# Fitting a helical minibinder to a GST N-terminal domain

The surface covered by the binder was largely helical, with exposed hydrophobic side chains beside a small polar patch and loops at its edges. It belonged to the GST N-terminal domain of DDB_G0274223, a glutathione S-transferase domain-containing protein from Dictyostelium discoideum.

Target sequence: KVDYIFYTNNTPNTYKIKLILLELEKKHSITFESRYINITKKENYSDEFVKINPNKKVPAIVDQTGEKPFVVFESVSILIYLAQKYNTFL

Starting 63-residue binder: SDEEFFKELKESLEEDIEKLEDLENKYKNDPGGKKFRKVARNLRKFLKDILEIVKKILKEFNQ

Predicted starting complex, target first:
Amino acid sequence: KVDYIFYTNNTPNTYKIKLILLELEKKHSITFESRYINITKKENYSDEFVKINPNKKVPAIVDQTGEKPFVVFESVSILIYLAQKYNTFL
Amino acid sequence: SDEEFFKELKESLEEDIEKLEDLENKYKNDPGGKKFRKVARNLRKFLKDILEIVKKILKEFNQ
């Protein structure tokens, strides 16, 4: 079980989240797994993904470090969430 | 292409930096927002450092 699941379509906008996750992996020993969402094949509209992010967009993360999975989506929201949780940028 | 990827990443970083600055300004007079503003400022610095690297990479494509 990894600490974070990172949903991405491997575009530049989503890559920013990978960069912060890599930094946290280095500094805080977190683990994450990238999962590709094929927008061209409309995988973002699948029942499985809509349950995770009703906006049907990437990037999104699932924080699995607590008692229950917690989903964060929207790139700036994800960045702030991780920065606040790990105090990396303070 | 790699050049197009980095151009899009540059634009995406610039957008997020602006959003963070706007959020900092929105809460600048909120005493309960001091920690949030510090996090946003430091995150903006992180993104600016990445942006400078991306700009250097793009300059190499335009040699």
């Amino acid at each position: 079980k990894v600490d974070y699941i990172f949903y991405t379509n491997n575009t530049p906008n989503t890559y920013k989240i990978k960069l912060i996750l890599l930094e946290l992996e280095k500094k805080h020993s977190i683990t994450f797994e990238s999962r590709y969402i094929n927008i061209t094949k409309k995988e973002n509209y699948s029942d499985e993904f809509v349950k995770i992010n009703p906006n049907k967009k990437v990037p999104a993360i699932v924080d699995q470090t607590g008692e229950k999975p917690f989903v964060v989506f929207e790139s700036v929201s994800i960045l702030i969430y991780l920065a606040q949780k790990y105090n990396t940028f303070l | 292409s790699d050049e197009e990827f980095f151009k899009e990443l540059k634009e995406s970083l610039e957008e997020d930096i602006e959003k963070l600055e706007d959020l900092e300004n929105k809460y600048k007079n909120d005493p309960g927002g001091k920690k949030f503003r510090k996090v946003a400022r430091n995150l903006r610095k992180f993104l600016k450092d990445i942006l400078e690297i991306v700009k250097k990479i793009l300059k190499e494509f335009n040699q």

All structures and outcomes here were model predictions, and experiments might disagree.

Binder helix 1 ran from target P12 and Y15 past target K16 to target V76 and I80. Helix 2 covered target L19, L79, I80, A83 and Q84, along with the loop bearing target F89 and L90. Below, residues belong to the binder unless labelled as the target's. Each mutant was compared with the parent, the best design so far, and its mutations were discarded unless described as kept.

## The polar patch and the target's end loop

E8L/S12Y, both in helix 1, was predicted to diminish binding. Leucine lay against target P12 as glutamate had. Tyrosine touched target P12, N13 and K16 but gave up serine's hydrogen bonds to the latter two, a plausible cause of the decline.

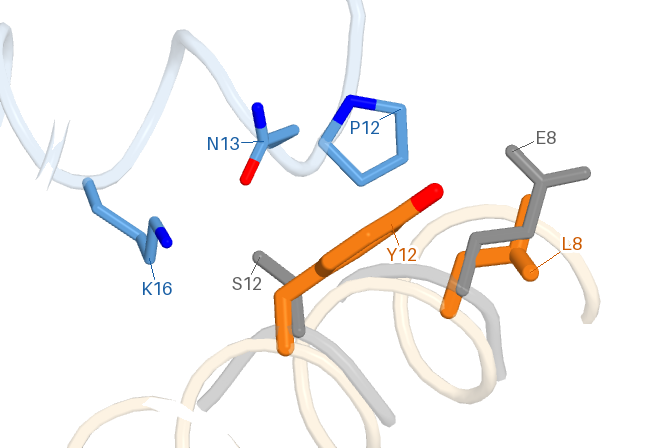
S12Y and E8L beside target P12, N13 and K16, with old side chains gray, new ones orange and target residues blue. Here and below, any dashes link polar atoms that lie close in one sampled model; the discussion ignores those that don't recur across predictions.

With S12P/N42H, the modelled interface deteriorated sharply. Proline lost the serine hydrogen bonds and may have strained helix 1, since it lacks a backbone amide hydrogen. On helix 2, histidine still touched target F89 but lost asparagine's hydrogen bond to that residue's backbone.

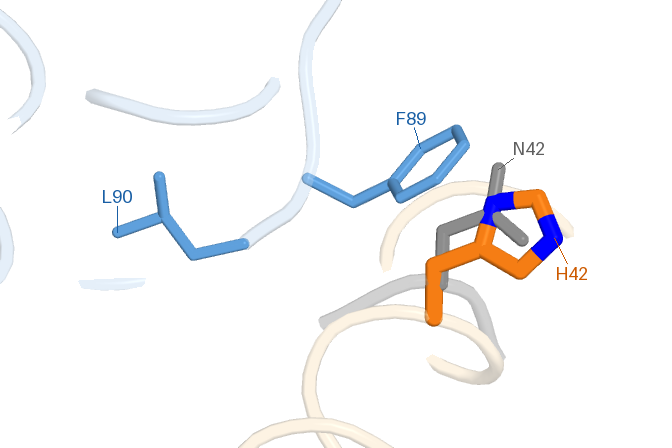
N42H beside target F89 and L90.

L20E/L43A diminished predicted binding. L20 had rested on target I80, and L43 on target L79, I80 and F89; both replacements reached only target L79. Adding a charge while removing nonpolar bulk probably suited this hydrophobic surface poorly.

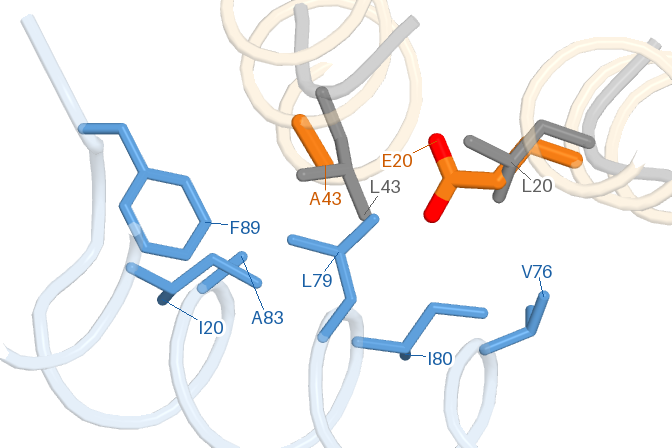
L43A and L20E near target V76, L79, I80 and F89.

L9F/N42F was predicted to boost binding and became the parent. On helix 1, F9 retained target P12 and added target Y15, an aromatic partner. F42 traded asparagine's hydrogen bond and target L90 contact for a place against target T88 and F89. Elsewhere, D16 gained a hydrogen bond to target S75, and F46 shifted from target F89 to target L19. Either new ring could have supplied the benefit.

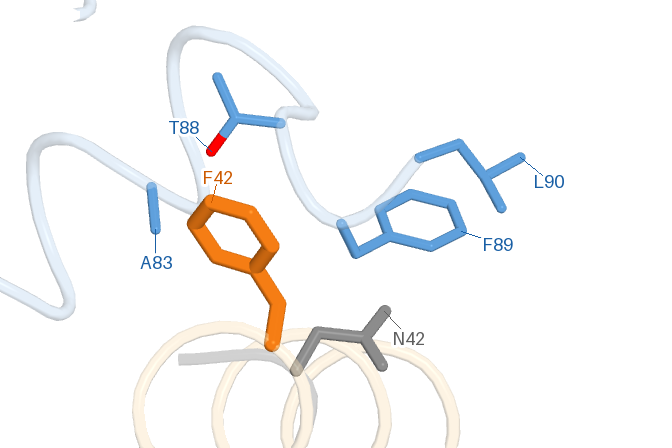
N42F beside target T88, F89 and L90.

## The central helical surface and its rim

The modelled interface deteriorated greatly in L20F/F46H. F20 added target L79 to leucine's contacts with target V76 and I80. H46 hydrogen-bonded to target E23 but abandoned target L19 and I20, while K19 lost a salt bridge to target E74. The new contacts apparently could not offset these losses.

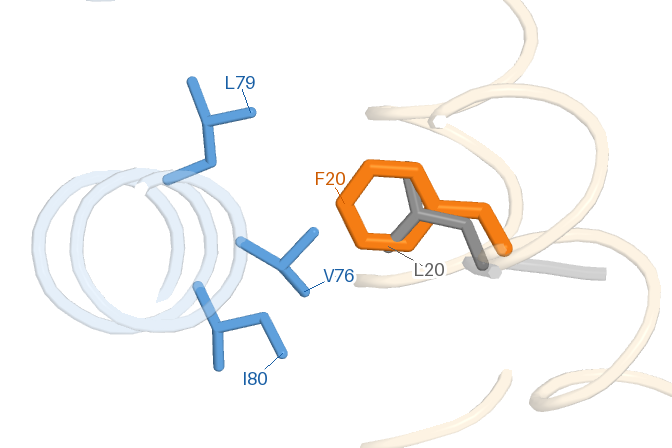
L20F among target V76, L79 and I80.

F9W/D16V was predicted to diminish binding severely, and the binder could no longer be placed reliably. Tryptophan enlarged the ring facing target P12 and Y15, while valine removed the carboxylate that had engaged target K16 and S75. Without a dependable structure, the cause remained uncertain.

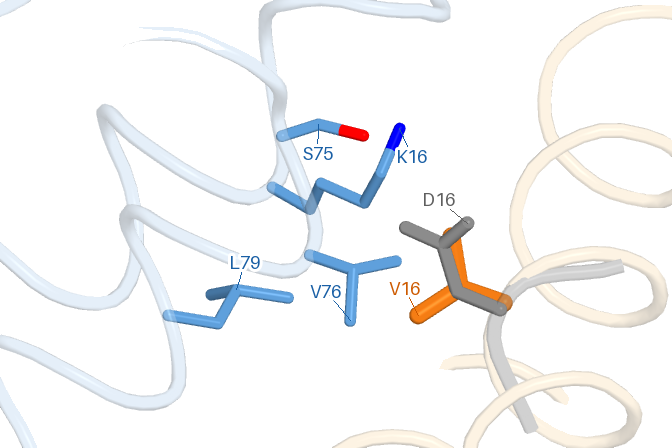
D16V with target K16, S75, V76 and L79.

For S12D/K38I, the modelled interface deteriorated. Aspartate formed a salt bridge with target K16 in place of serine's hydrogen bonds to target N13 and K16. I38 grazed target F89, whereas lysine had lacked a steady partner. Complementary charge seemed a poor substitute for the small hydroxyl.

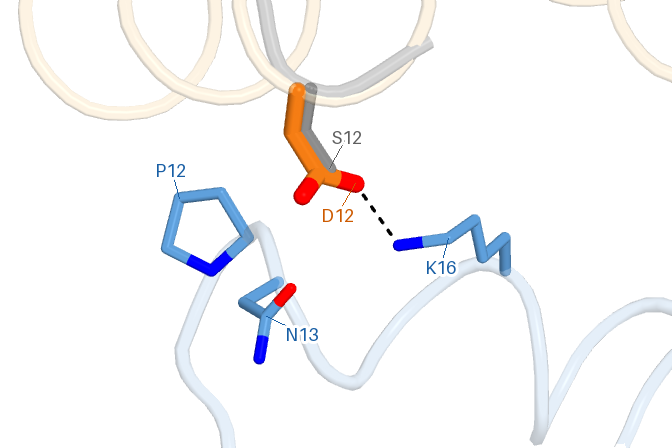
S12D beside target P12, N13 and K16.

K38Y/F42L, both in helix 2, diminished predicted binding. Position 38 still made no lasting contact, and L42 merely brushed target L90 where phenylalanine had met target T88 and F89. Reduced packing on the loop was a possible explanation.

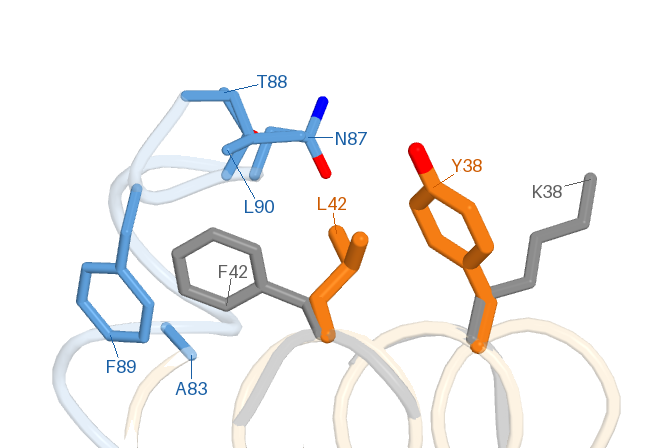
F42L and K38Y near target T88, F89 and L90.

D16S/F42N left predicted binding about unchanged, and the parent stayed. S16 touched target K16 without the salt bridge or the hydrogen bond to target S75, and N42 met target L90 instead of target T88 and F89. F9 gained target K16 and L19, perhaps compensating. The aspartate therefore appeared dispensable in this combination.

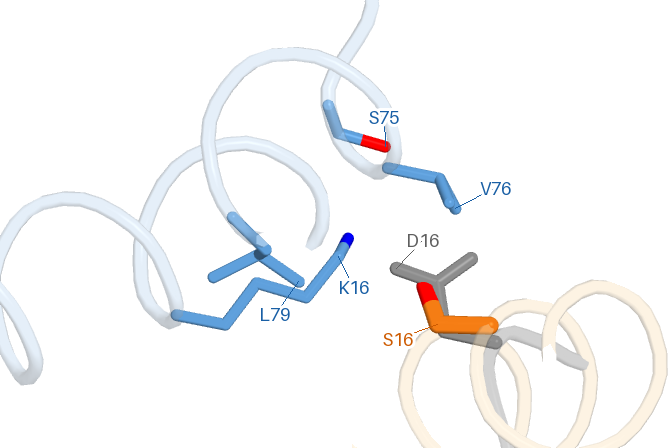
D16S with target K16, S75, V76 and L79.

With K35H/I50M, the modelled interface deteriorated. Toward opposite ends of helix 2, H35 lost lysine's faint contact with target Q84, and M50 lay on target L19 as isoleucine had. S12 also lost its backbone hydrogen bond to target K16, but these small changes offered no clear explanation.

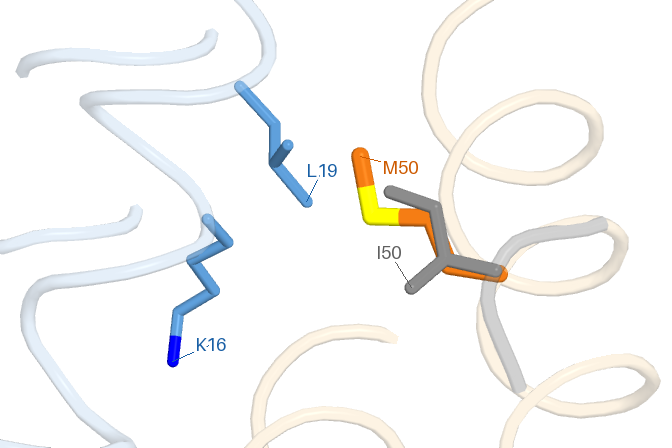
I50M near target K16 and L19.

L23W/K35Q was predicted to diminish binding. On helix 1, tryptophan pressed against target V76 and I80, which leucine had only skimmed, while position 35 shifted its light contact from target Q84 to target N87. F42 lost target F89 and S12 its backbone hydrogen bond, suggesting that local packing came at a cost elsewhere.

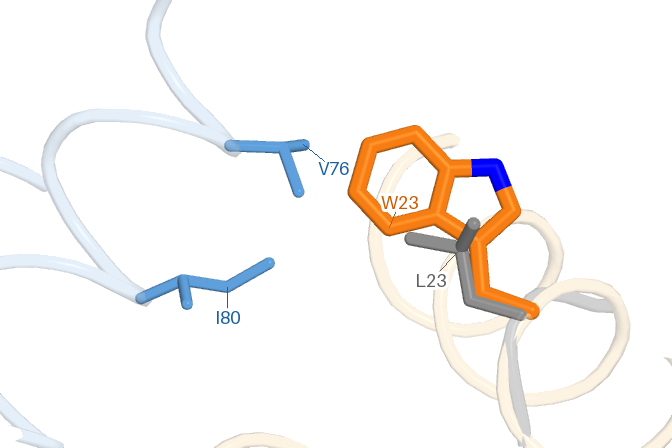
L23W beside target V76 and I80.

S12H/L47Y greatly diminished predicted binding and left no trustworthy bound arrangement. S12 had hydrogen-bonded to the polar patch, and L47 on helix 2 had rested against target K16 and L79. Two larger rings may have crowded this region.

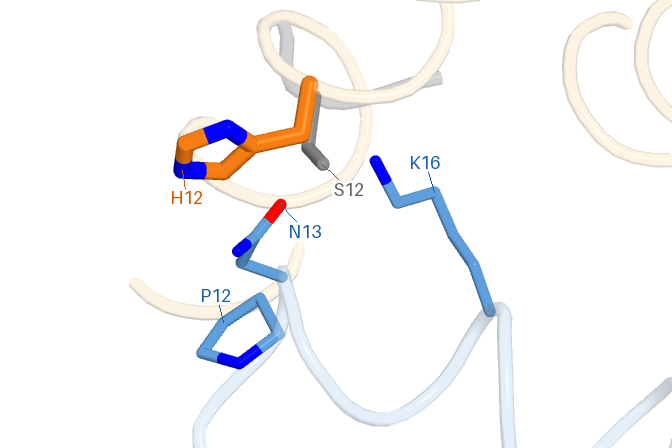
S12H with target P12, N13 and K16.

The modelled interface deteriorated with V39A/F46V. Alanine scarcely reached valine's partners, target A83 and Q84, and V46 lost the ring's contacts with target L19 and I20. L47 and I50 also lost contacts, consistent with helix 2 needing bulk to sit firmly.

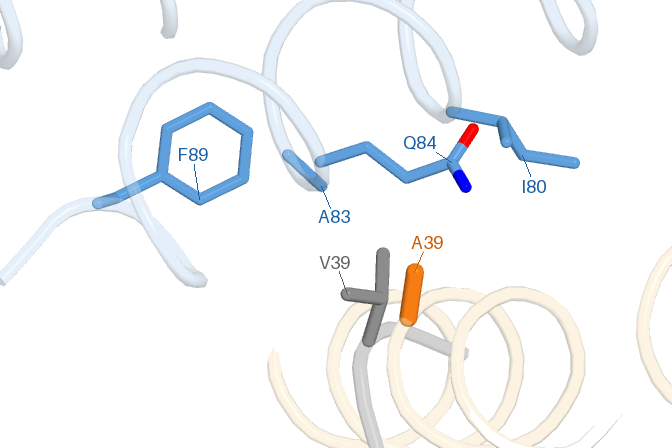
V39A near target I80, A83, Q84 and F89.

S12H/D16F was expected to diminish binding drastically, with no reliable placement of the binder. Both small polar residues that had bonded to target K16 became rings, which the polar patch probably could not accommodate.

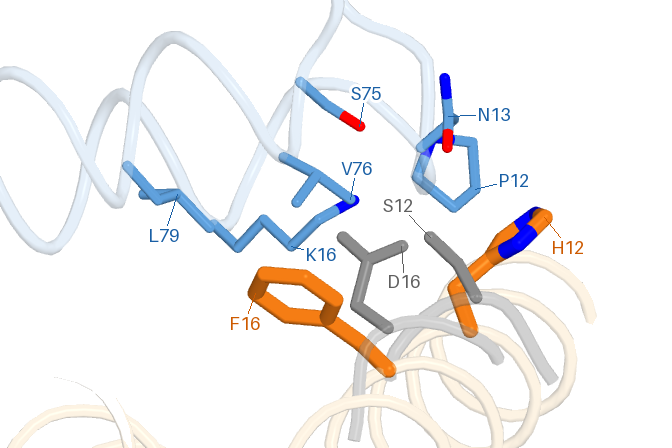
D16F and S12H with target N13, K16, S75 and V76.

In L20K/K38L, the modelled interface deteriorated so severely that the binder's position became uncertain. K38 had lacked a steady contact, so the likelier cause was the charge introduced at position 20, opposite hydrophobic target V76 and I80.

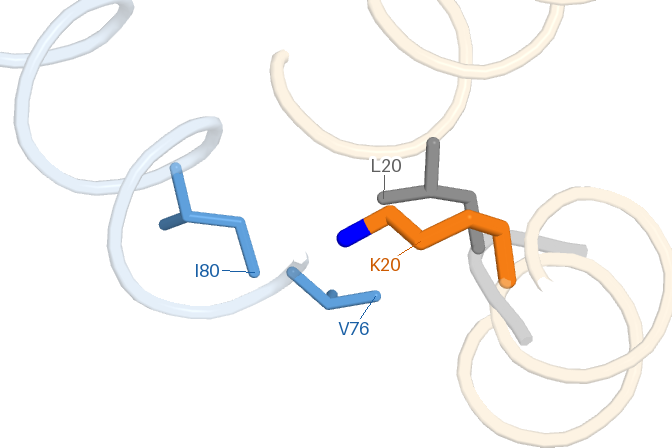
L20K with target V76 and I80.

## The proline–tyrosine patch and the surface under helix 2

F5W/F42G was predicted to boost binding, and both mutations were kept. Near the start of helix 1, W5 retained target P12 and Y15 and also reached target T11. Glycine gave up most of the ring's loop contact, but K38 now met target L90, L43 met target F89, and F9 met target K16. The broader ring, a resettling of helix 2, or both may have helped.

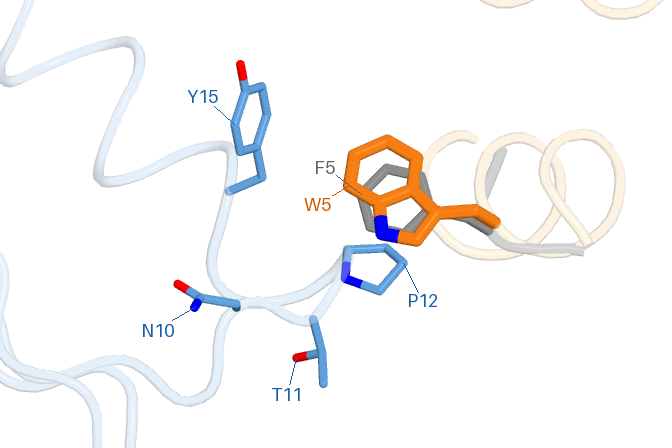
F5W beside target N10, T11, P12 and Y15.

With V39I/A40L, the modelled interface improved, and this mutant became the parent. I39 preserved valine's contacts with target A83, Q84 and L90. L40 reached target I80 where alanine had had no steady partner, and F36 gained target Q84. Together, the larger aliphatic side chains probably filled spare room.

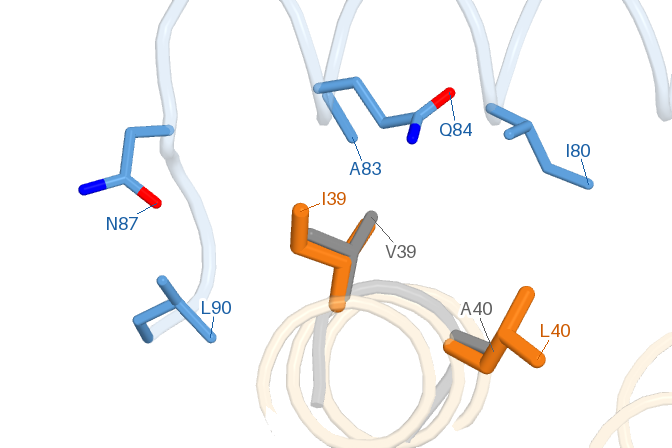
V39I and A40L near target I80, A83, Q84 and L90.

L13F/G42A sharply diminished predicted binding. On helix 1, F13 leaned on target K16, which leucine had only grazed, while F9 lost that contact. A42 met target L90 in place of glycine's light touch on target F89. Crowding near the lysine was possible, but the contacts did not explain so large a decline.

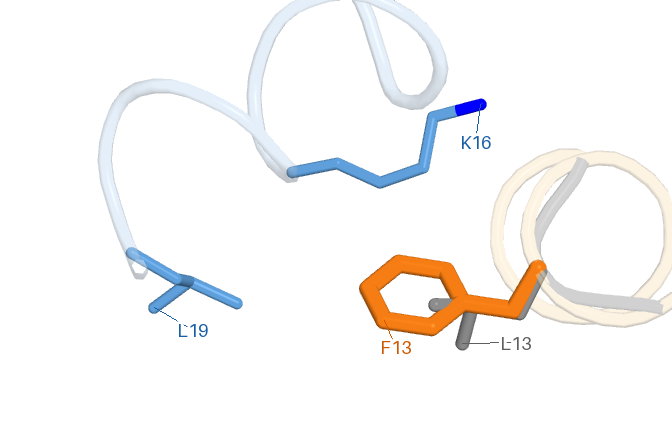
L13F beside target K16 and L19.

F9D/F36Y was predicted to diminish binding. Aspartate retained target P12 but lost target Y15 and K16, whereas Y36 met target Q84 just as phenylalanine had. Removal of the ring at position 9 was thus the likelier cause.

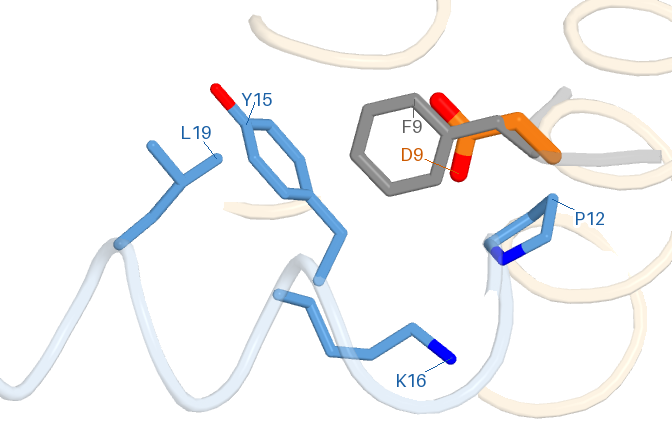
F9D near target P12, Y15, K16 and L19.

## The interface as a whole

The best design carried F5W/L9F/V39I/A40L/N42G, and its confidently modelled interface was greatly improved over the start.

Final sequence: SDEEWFKEFKESLEEDIEKLEDLENKYKNDPGGKKFRKILRGLRKFLKDILEIVKKILKEFNQ

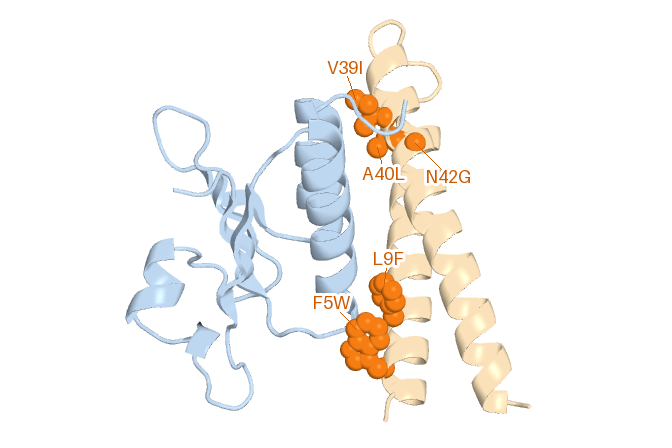
The final complex, with the target pale blue, the binder pale orange and side chains that differ from the start as orange spheres.

Because mutations came in pairs, preferences at single positions remained inferences. On helix 1, the predictions favored aromatic residues at 5 and 9 over target P12 and Y15, and serine at 12 for hydrogen bonds to target N13 and K16. Position 16 suited a small polar residue, with aspartate engaging target K16 and S75 and serine apparently tolerated. K19 supplied a salt bridge to target E74.

The hydrophobic surface favored aliphatic residues at 20, 39, 40, 43 and 47 across target L79, I80 and A83, with F46 and I50 covering target L19. Position 42 depended on its companions, since both phenylalanine and glycine appeared in improved mutants. The predictions argued against replacing S12, adding rings at 13 or 16, placing charge at 9 or 20, and shrinking the nonpolar side chains at 39, 43 and 46.